# Designing a minibinder against a fungal catechol O-methyltransferase

The target is a catechol O-methyltransferase from Aspergillus, or possibly one domain of that enzyme. The site is a largely helical surface that mixes hydrophobic and polar side chains, with loops at its edges.

Target sequence: MMTFKNAKIEASRQQIAKIQPSPKTLIEFGGYVGASAIAWGAILRGLNTADSAVDVNVYTFELSPVNAGIARNLIRLAGLESTVHVLEGPAADSLRILFKEGKLNKGGVDVAFFDHWEQFYLPDLQLCEDLGLFRKGSKVIADNTDFPGAPAYLEYVKSGGRQGGSYRYETESIKTASDRGPVSYPVCT

Starting binder, 66 residues: MSSFEELSDEEVKEELKDILAFILSITDPSMTPEEYRNLSLDELVDRFPASTREELYEIFGDILDQ

Predicted structure:
């Protein structure tokens, strides 16, 4: 299994590798120029090499047409265009499109990665809940949660989620060697 | 930060170096990721096939032609 110099990607890889059964579908909020999405694609392929019939997919949501264009080119250069898919525009719209098209199904998201605008972490997480995308054992990973941060998101996941809702979270914050704040790893129970 | 356009040229070069080194480690495992990261940006670009280099110059020509 490939290890990564970027401390946050490596810490996330270690968490992703623990998911059972092996993760096959990841959604990413904030694709930027595709560097992390390429890493996620390589990770998912590496965890599923024993079963050649298994499709793995990364759907990465990027608002900027310029960034999305760069990301698509870099993904193609990496040979990952059949695994890593860039959806351009607001993440909530893209998520609903993927659900309507049957590309994301209830219980079908093993990993969600939040790295876009922190004010959208909670509403986009709640959209995933409303669409029923998570299963027991899904991991939700969020970057940059503590400064300026995502306090509404953190309070929500640390409290275990919506009272009376279908999803409860056990939340960890893991400090990496980077200058950025802790990374949250809520786990659906 | 949501755009490459907001970075200085030196920041773009450094980010591009890391990305290309990683891509090469996937597509050409003749070197380890650490070995690729030790190459200069020009050396990394030269490791790609000619058609790929043409595409890199289409996307990043302002940075690569420095």
């Amino acid at each position: 299994m490939m290890t990564f110099k970027n401390a946050k990607i490596e810490a996330s890889r270690q968490q992703i590798a623990k998911i059972q059964p092996s993760p096959k579908t990841l959604i990413e909020f904030g694709g930027y120029v595709g560097a992390s999405a390429i890493a996620w694609g390589a990770i998912l392929r590496g965890l599923n090499t024993a079963d050649s019939a298994v499709d793995v997919n990364v759907y990465t949501f990027e608002l900027s047409p310029v960034n999305a264009g760069i990301a698509r080119n870099l993904i193609r250069l990496a040979g990952l265009e059949s695994t890593v898919h860039v959806l351009e525009g607001p993440a909530a719209d893209s998520l609903r499109i993927l659900f309507k098209e049957g590309k994301l199904n209830k219980g079908g998201v093993d990993v969600a990665f939040f790295d876009h605008w922190e004010q959208f972490y909670l509403p986009d997480l709640q959209l995933c809940e409303d669409l029923g995308l998570f299963r027991k054992g899904s991991k939700v990973i969020a970057d940059n949660t503590d400064f300026p941060g995502a306090p509404a998101y953190l309070e929500y996941v640390k409290s275990g989620g919506r009272q009376g809702g279908s999803y409860r979270y056990e939340t960890e914050s893991i400090k990496t060697a980077s200058d950025r704040g802790p990374v949250s790893y809520p786990v659906c129970t | 930060m949501s755009s490459f356009e907001e970075l200085s040229d030196e920041e773009v070069k450094e980010e591009l170096k890391d990305i290309l080194a990683f891509i090469l480690s996937i597509t050409d495992p003749s070197m380890t990721p650490e070995e690729y990261r030790n190459l200069s940006l020009d050396e990394l670009v030269d490791r790609f096939p000619a058609s790929t280099r043409e595409e890199l110059y289409e996307i990043f020509g302002d940075i690569l032609d420095q």

The binder meets this site with its N-terminal loop and helices 1, 2 and 4. All structures and binding changes here are computed by a model, not measured. Each variant is made from the baseline, the best design so far, and compared with it. Mutations always refer to the binder.

## 1. E5K+L56K

Should E5K+L56K be adopted, the target is predicted to be held about equally tightly. In the N-terminal loop, E5 packs on target V66, whereas K5 finds no steady partner. In helix 4, K56 rests on target L77 as the leucine does, plausibly through the hydrocarbon part of its side chain. The binder also sits differently, so the tie is hard to interpret residue by residue. The baseline stays.

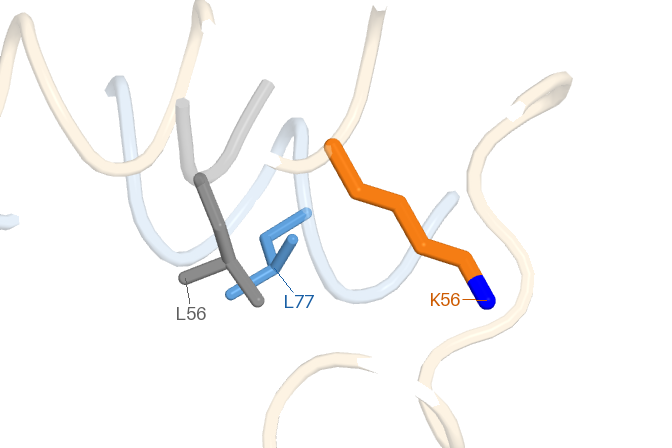
L56K beside target L77, with the old binder overlaid on the new pose, the old side chain gray, the new one orange and the target blue. These views use one predicted model apiece and draw its polar contacts as dashes; the discussion ignores those that don't recur across predictions.

## 2. E55W

With E55W, the binder is predicted to grip the target worse. E55, in helix 4, forms a salt bridge with target R76. Tryptophan gives that up to lie against target N73, L74 and L77, and binder I59 gains target I70. Meanwhile, the binder's loop loses its contacts with target V66, N67 and I70. The added hydrophobic bulk apparently cannot repay these losses, and E55 is kept.

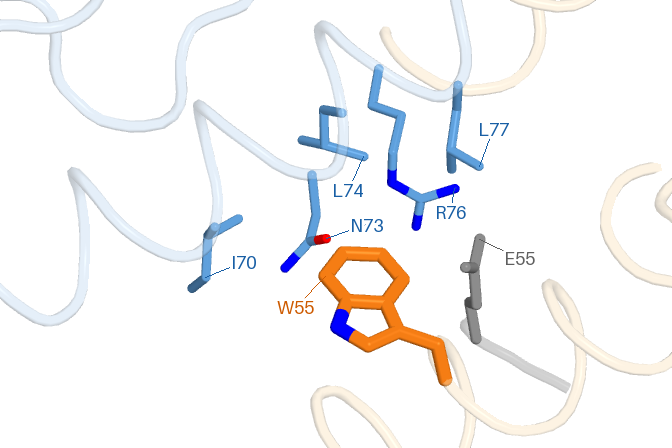
E55W with target I70, N73, L74, R76 and L77.

## 3. F4A

F4A is expected to leave the binder binding less tightly. Binder F4 reaches from the loop to target Y32, V33 and I70, while its backbone hydrogen bonds to target N67. Alanine holds none of these steadily, and binder E5 leaves target V66 too. The ring probably both covers a hydrophobic patch and positions the loop around it. F4 stays.

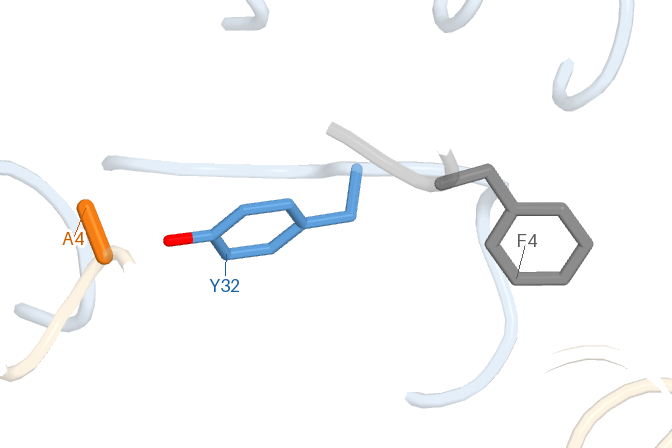
F4A near target Y32, with the old binder superimposed on the new pose.

## 4. T27M+E55Q

Should T27M+E55Q be adopted, the model holds the target more weakly. In helix 1, methionine exchanges threonine's contact with target A78 for one with target L77. Neutral Q55 hydrogen bonds to target N73 in place of the R76 salt bridge. Binder F4 also loses its bond to target N67, and binder F60 leaves target I70. The charge pair may matter, but the two mutations cannot be separated. Neither is kept.

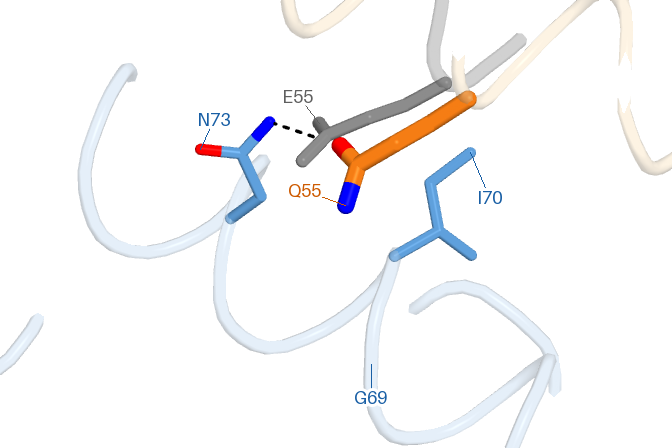
E55Q with target G69, I70 and N73, the old binder laid over the new pose.

## 5. E5D

With E5D, the binder is predicted to grip better. Aspartate keeps the negative charge on a side chain one carbon shorter, and it packs on target V66 just as glutamate does. The contacts therefore do not explain the gain, although a less flexible side chain might suit this loop. E5D enters the baseline.

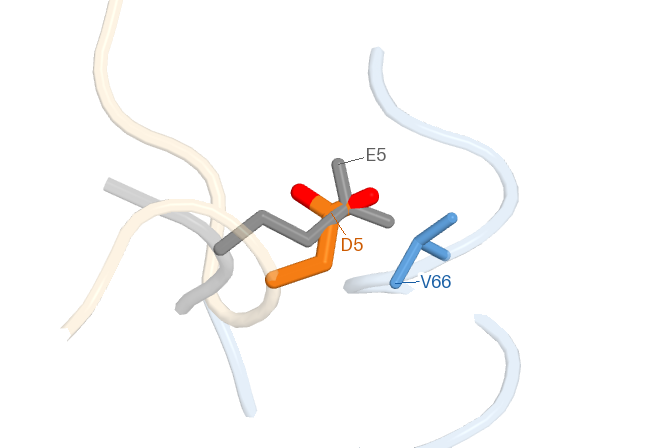
E5D beside target V66.

## 6. M1P+E34D

M1P+E34D is expected to tighten binding. Binder M1 packs on target W117, while proline makes no steady contact. In helix 2, E34 only grazes target T3, but D34 settles against target M2 and N6 and hydrogen bonds to N6. Binder F22 parts from target F4, and binder R37 from target K5.

The shorter acid seems well placed for the target's N-terminus, and separating two positive side chains may help. Neither mutation is tested alone, so the credit belongs to the pair. Both join the baseline.

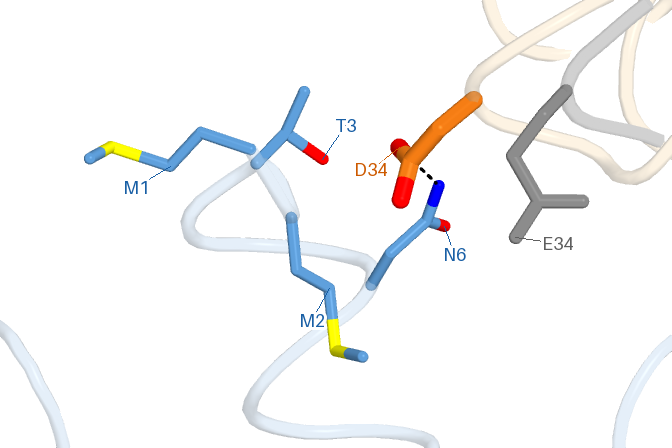
E34D with target M1, M2, T3 and N6.

## 7. S3P

Should S3P be adopted, the predicted hold becomes far weaker. Binder S3 lies only lightly against target S64, V66 and N67. Proline instead packs on target Y32, V33 and I70, and helix 1 gains contacts with target M2, F4 and L77. However, binder F4 and D34 lose their hydrogen bonds to target N67 and N6, and D5 leaves target V66. Proline restricts the backbone and may force the loop into a poorer shape. Serine stays.

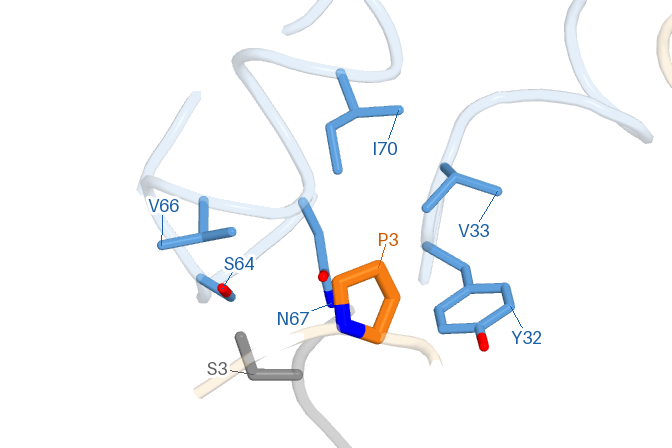
S3P with target Y32, V33, S64, V66, N67 and I70.

## 8. F4M+D5N

With F4M+D5N, the modelled grip is much worse. M4 merely brushes target Y32, giving up phenylalanine's packing on V33 and I70 and its backbone bond to N67. Binder N5 leaves target V66 and just reaches N67. The pose shifts, adding helix 1 contacts but breaking the bond from binder D34 to target N6. The loop appears to have lost its anchor, and the baseline is unchanged.

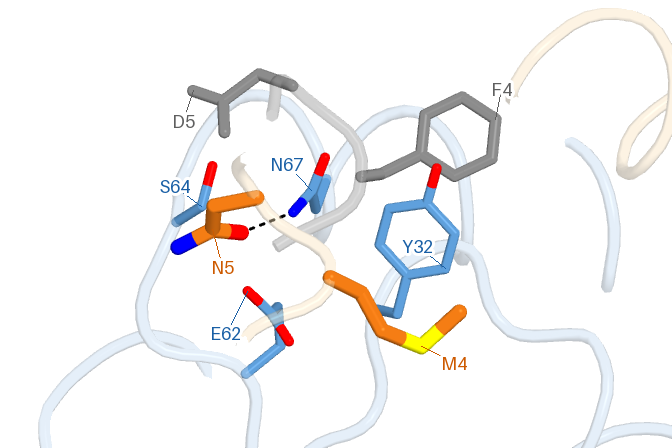
F4M+D5N near target Y32, E62, S64 and N67, with the old binder overlaid on the new pose.

## 9. F4M

F4M alone is expected to leave the binder binding far less tightly. Methionine retains the packing on target V33 and I70 and the backbone bond to N67, so the contacts do not account for the drop. A flat, rigid ring may fit here better than a flexible chain. This mutation could by itself explain the previous result, which therefore says little about D5N. F4 is retained.

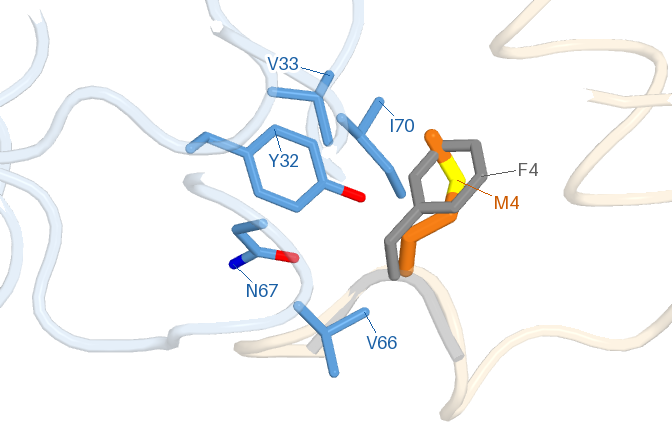
F4M with target Y32, V33, V66, N67 and I70.

## 10. S3P+I59M

Should S3P+I59M be adopted, the target is predicted to be held more weakly. Replacing the lightly engaged serine, P3 packs on target Y32 and V33 and makes a backbone hydrogen bond to Y32. In helix 4, M59 meets target N73 as isoleucine does. Binder F4 loses target N67 and I70, and D5 loses V66. Proline again seems to gain contacts at its neighbors' expense. Both mutations are dropped.

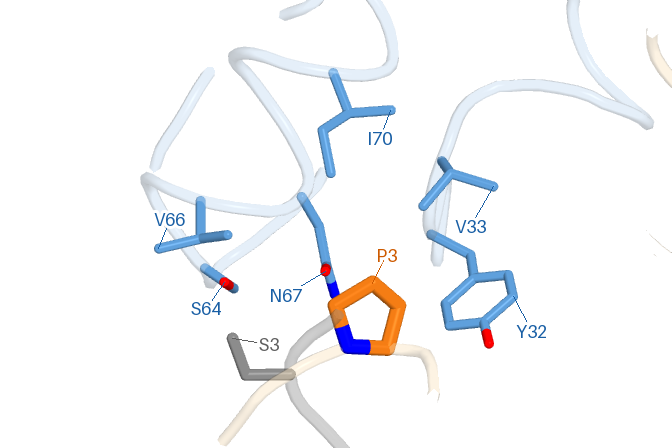
S3P in this variant, with target Y32, V33, S64, V66, N67 and I70.

## 11. D18E

With D18E, the predicted grip worsens. D18, in helix 1, forms a salt bridge with target K5, but glutamate finds no stable contact. Binder D34 also loses its bond to target N6, although binder F22 regains target F4. The charge is unchanged, so the extra carbon probably misplaces the carboxylate. D18 stays.

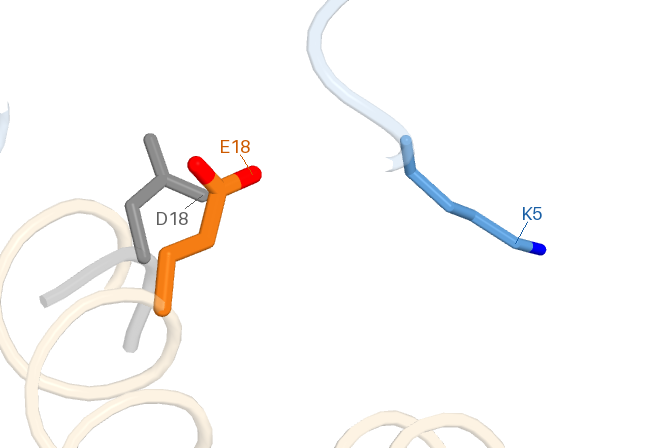
D18E beside target K5.

## 12. I23V

I23V is expected to loosen binding. From helix 1, I23 spans target I38, L74 and A78. Valine, one carbon smaller, reaches only A78. Binder I19 picks up target V33, but this apparently does not make up for an underfilled hydrophobic patch. Isoleucine is kept.

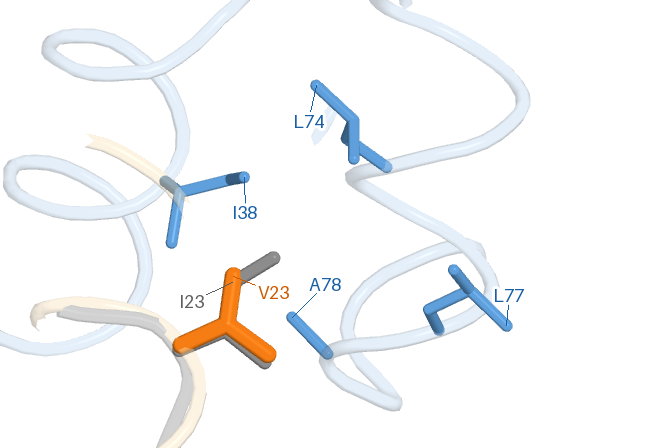
I23V with target I38, L74, L77 and A78.

## 13. S2R+F4Y

Should S2R+F4Y be adopted, the computed hold weakens. Binder S2 only skims target Y32 and N67, whereas R2 packs on Y32 and forms a backbone bond to N67. Y4 preserves phenylalanine's contacts, and binder E15 gains a hydrogen bond to target Y32. Binder D34, however, loses its bond to target N6. That loss or tyrosine's added hydroxyl could be costly, but the cause is not isolated. The baseline stands.

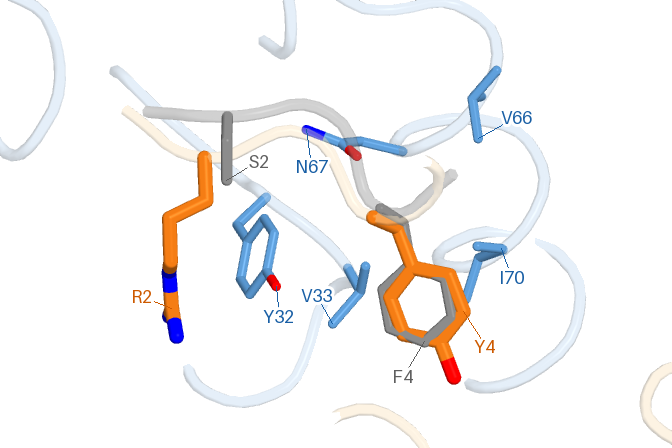
S2R+F4Y with target Y32, V33, V66, N67 and I70.

## 14. S3V+D5R

With S3V+D5R, the binder is predicted to grip far worse. V3 trades serine's light contacts for a glancing one with target L63, and R5 leaves target V66 to brush Y32. The pose shifts, and binder F4 loses target V33, I70 and N67 despite being unmutated. Larger side chains on either side of it seem to dislodge the anchor. Neither mutation is carried forward.

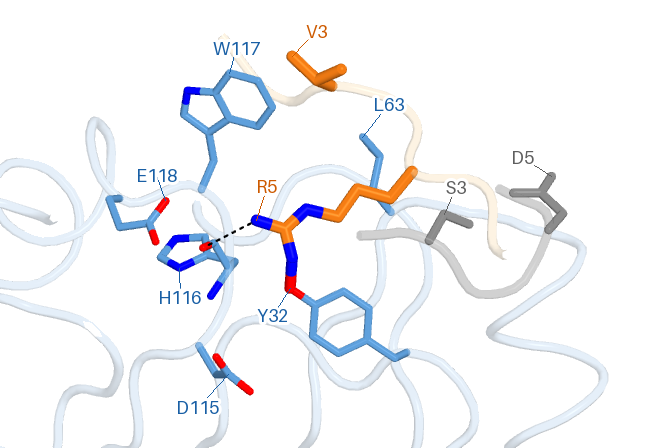
S3V+D5R with target Y32, L63, D115, H116, W117 and E118, the old binder superimposed on the new pose.

## 15. D5N+F22I

D5N+F22I is expected to leave the binder binding more tightly. N5 keeps aspartate's contact with target V66 without its charge. In helix 1, F22 packs on target I38 and A39, while I22 only lightly touches these and target K5, N6, I9 and A35. Nearby, binder I19 gains target V33 and I26 gains target I38. Removing the ring may let the helix seat better, though either mutation could contribute. Both are kept.

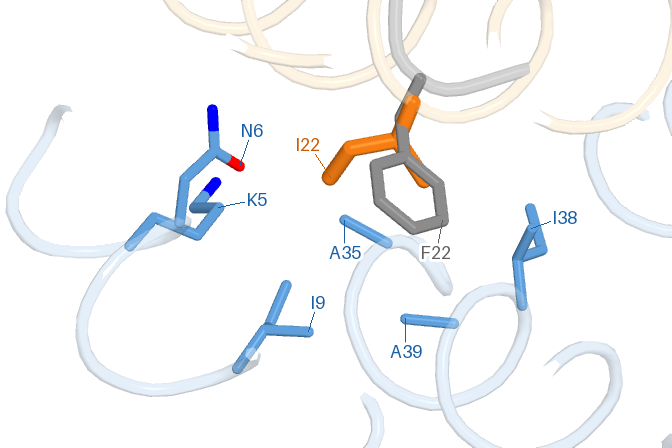
F22I with target K5, N6, I9, A35, I38 and A39.

## The resulting design

Variant 15 is the best design overall. It carries M1P, E5N, F22I and E34D relative to the start. Its predicted binding is far better, and the model is confident in the interface.

Final sequence: PSSFNELSDEEVKEELKDILAIILSITDPSMTPDEYRNLSLDELVDRFPASTREELYEIFGDILDQ

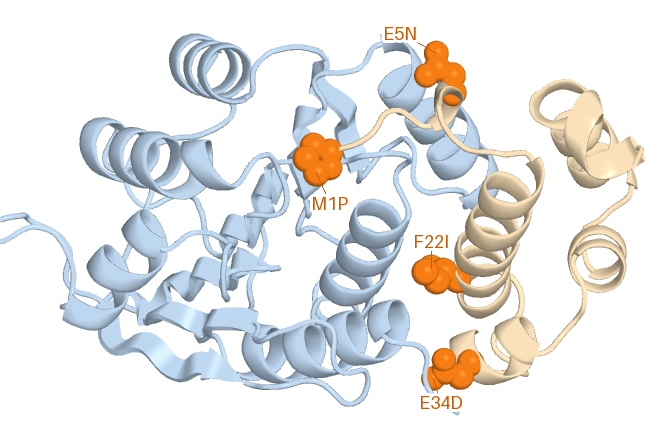
The final complex, with the target pale blue, the binder pale orange and side chains that differ from the start as orange spheres.

## What this target wants

The predictions favor well-fitted hydrophobic side chains at the center. Binder F4 covers target V33 and I70 while its backbone bonds to N67, and alanine and methionine both serve less well. Position 23 prefers isoleucine to valine against target I38, L74 and A78. Binder I19, I26, L56 and F60 extend this hydrophobic face, and isoleucine at 22 accompanies a gain.

Around that center, the models favor acids of suitable length: D18 for target K5, E55 for target R76 and, as part of a paired change, D34 for target N6. The best designs keep serine at binder position 3 and a short polar side chain at 5.

The predictions argue against proline at 3, combined bulk on both sides of F4, and giving up the salt bridges. Extra contacts offer little reassurance when they come at the cost of the loop's hold on target N67 and I70 or the hydrogen bond to target N6.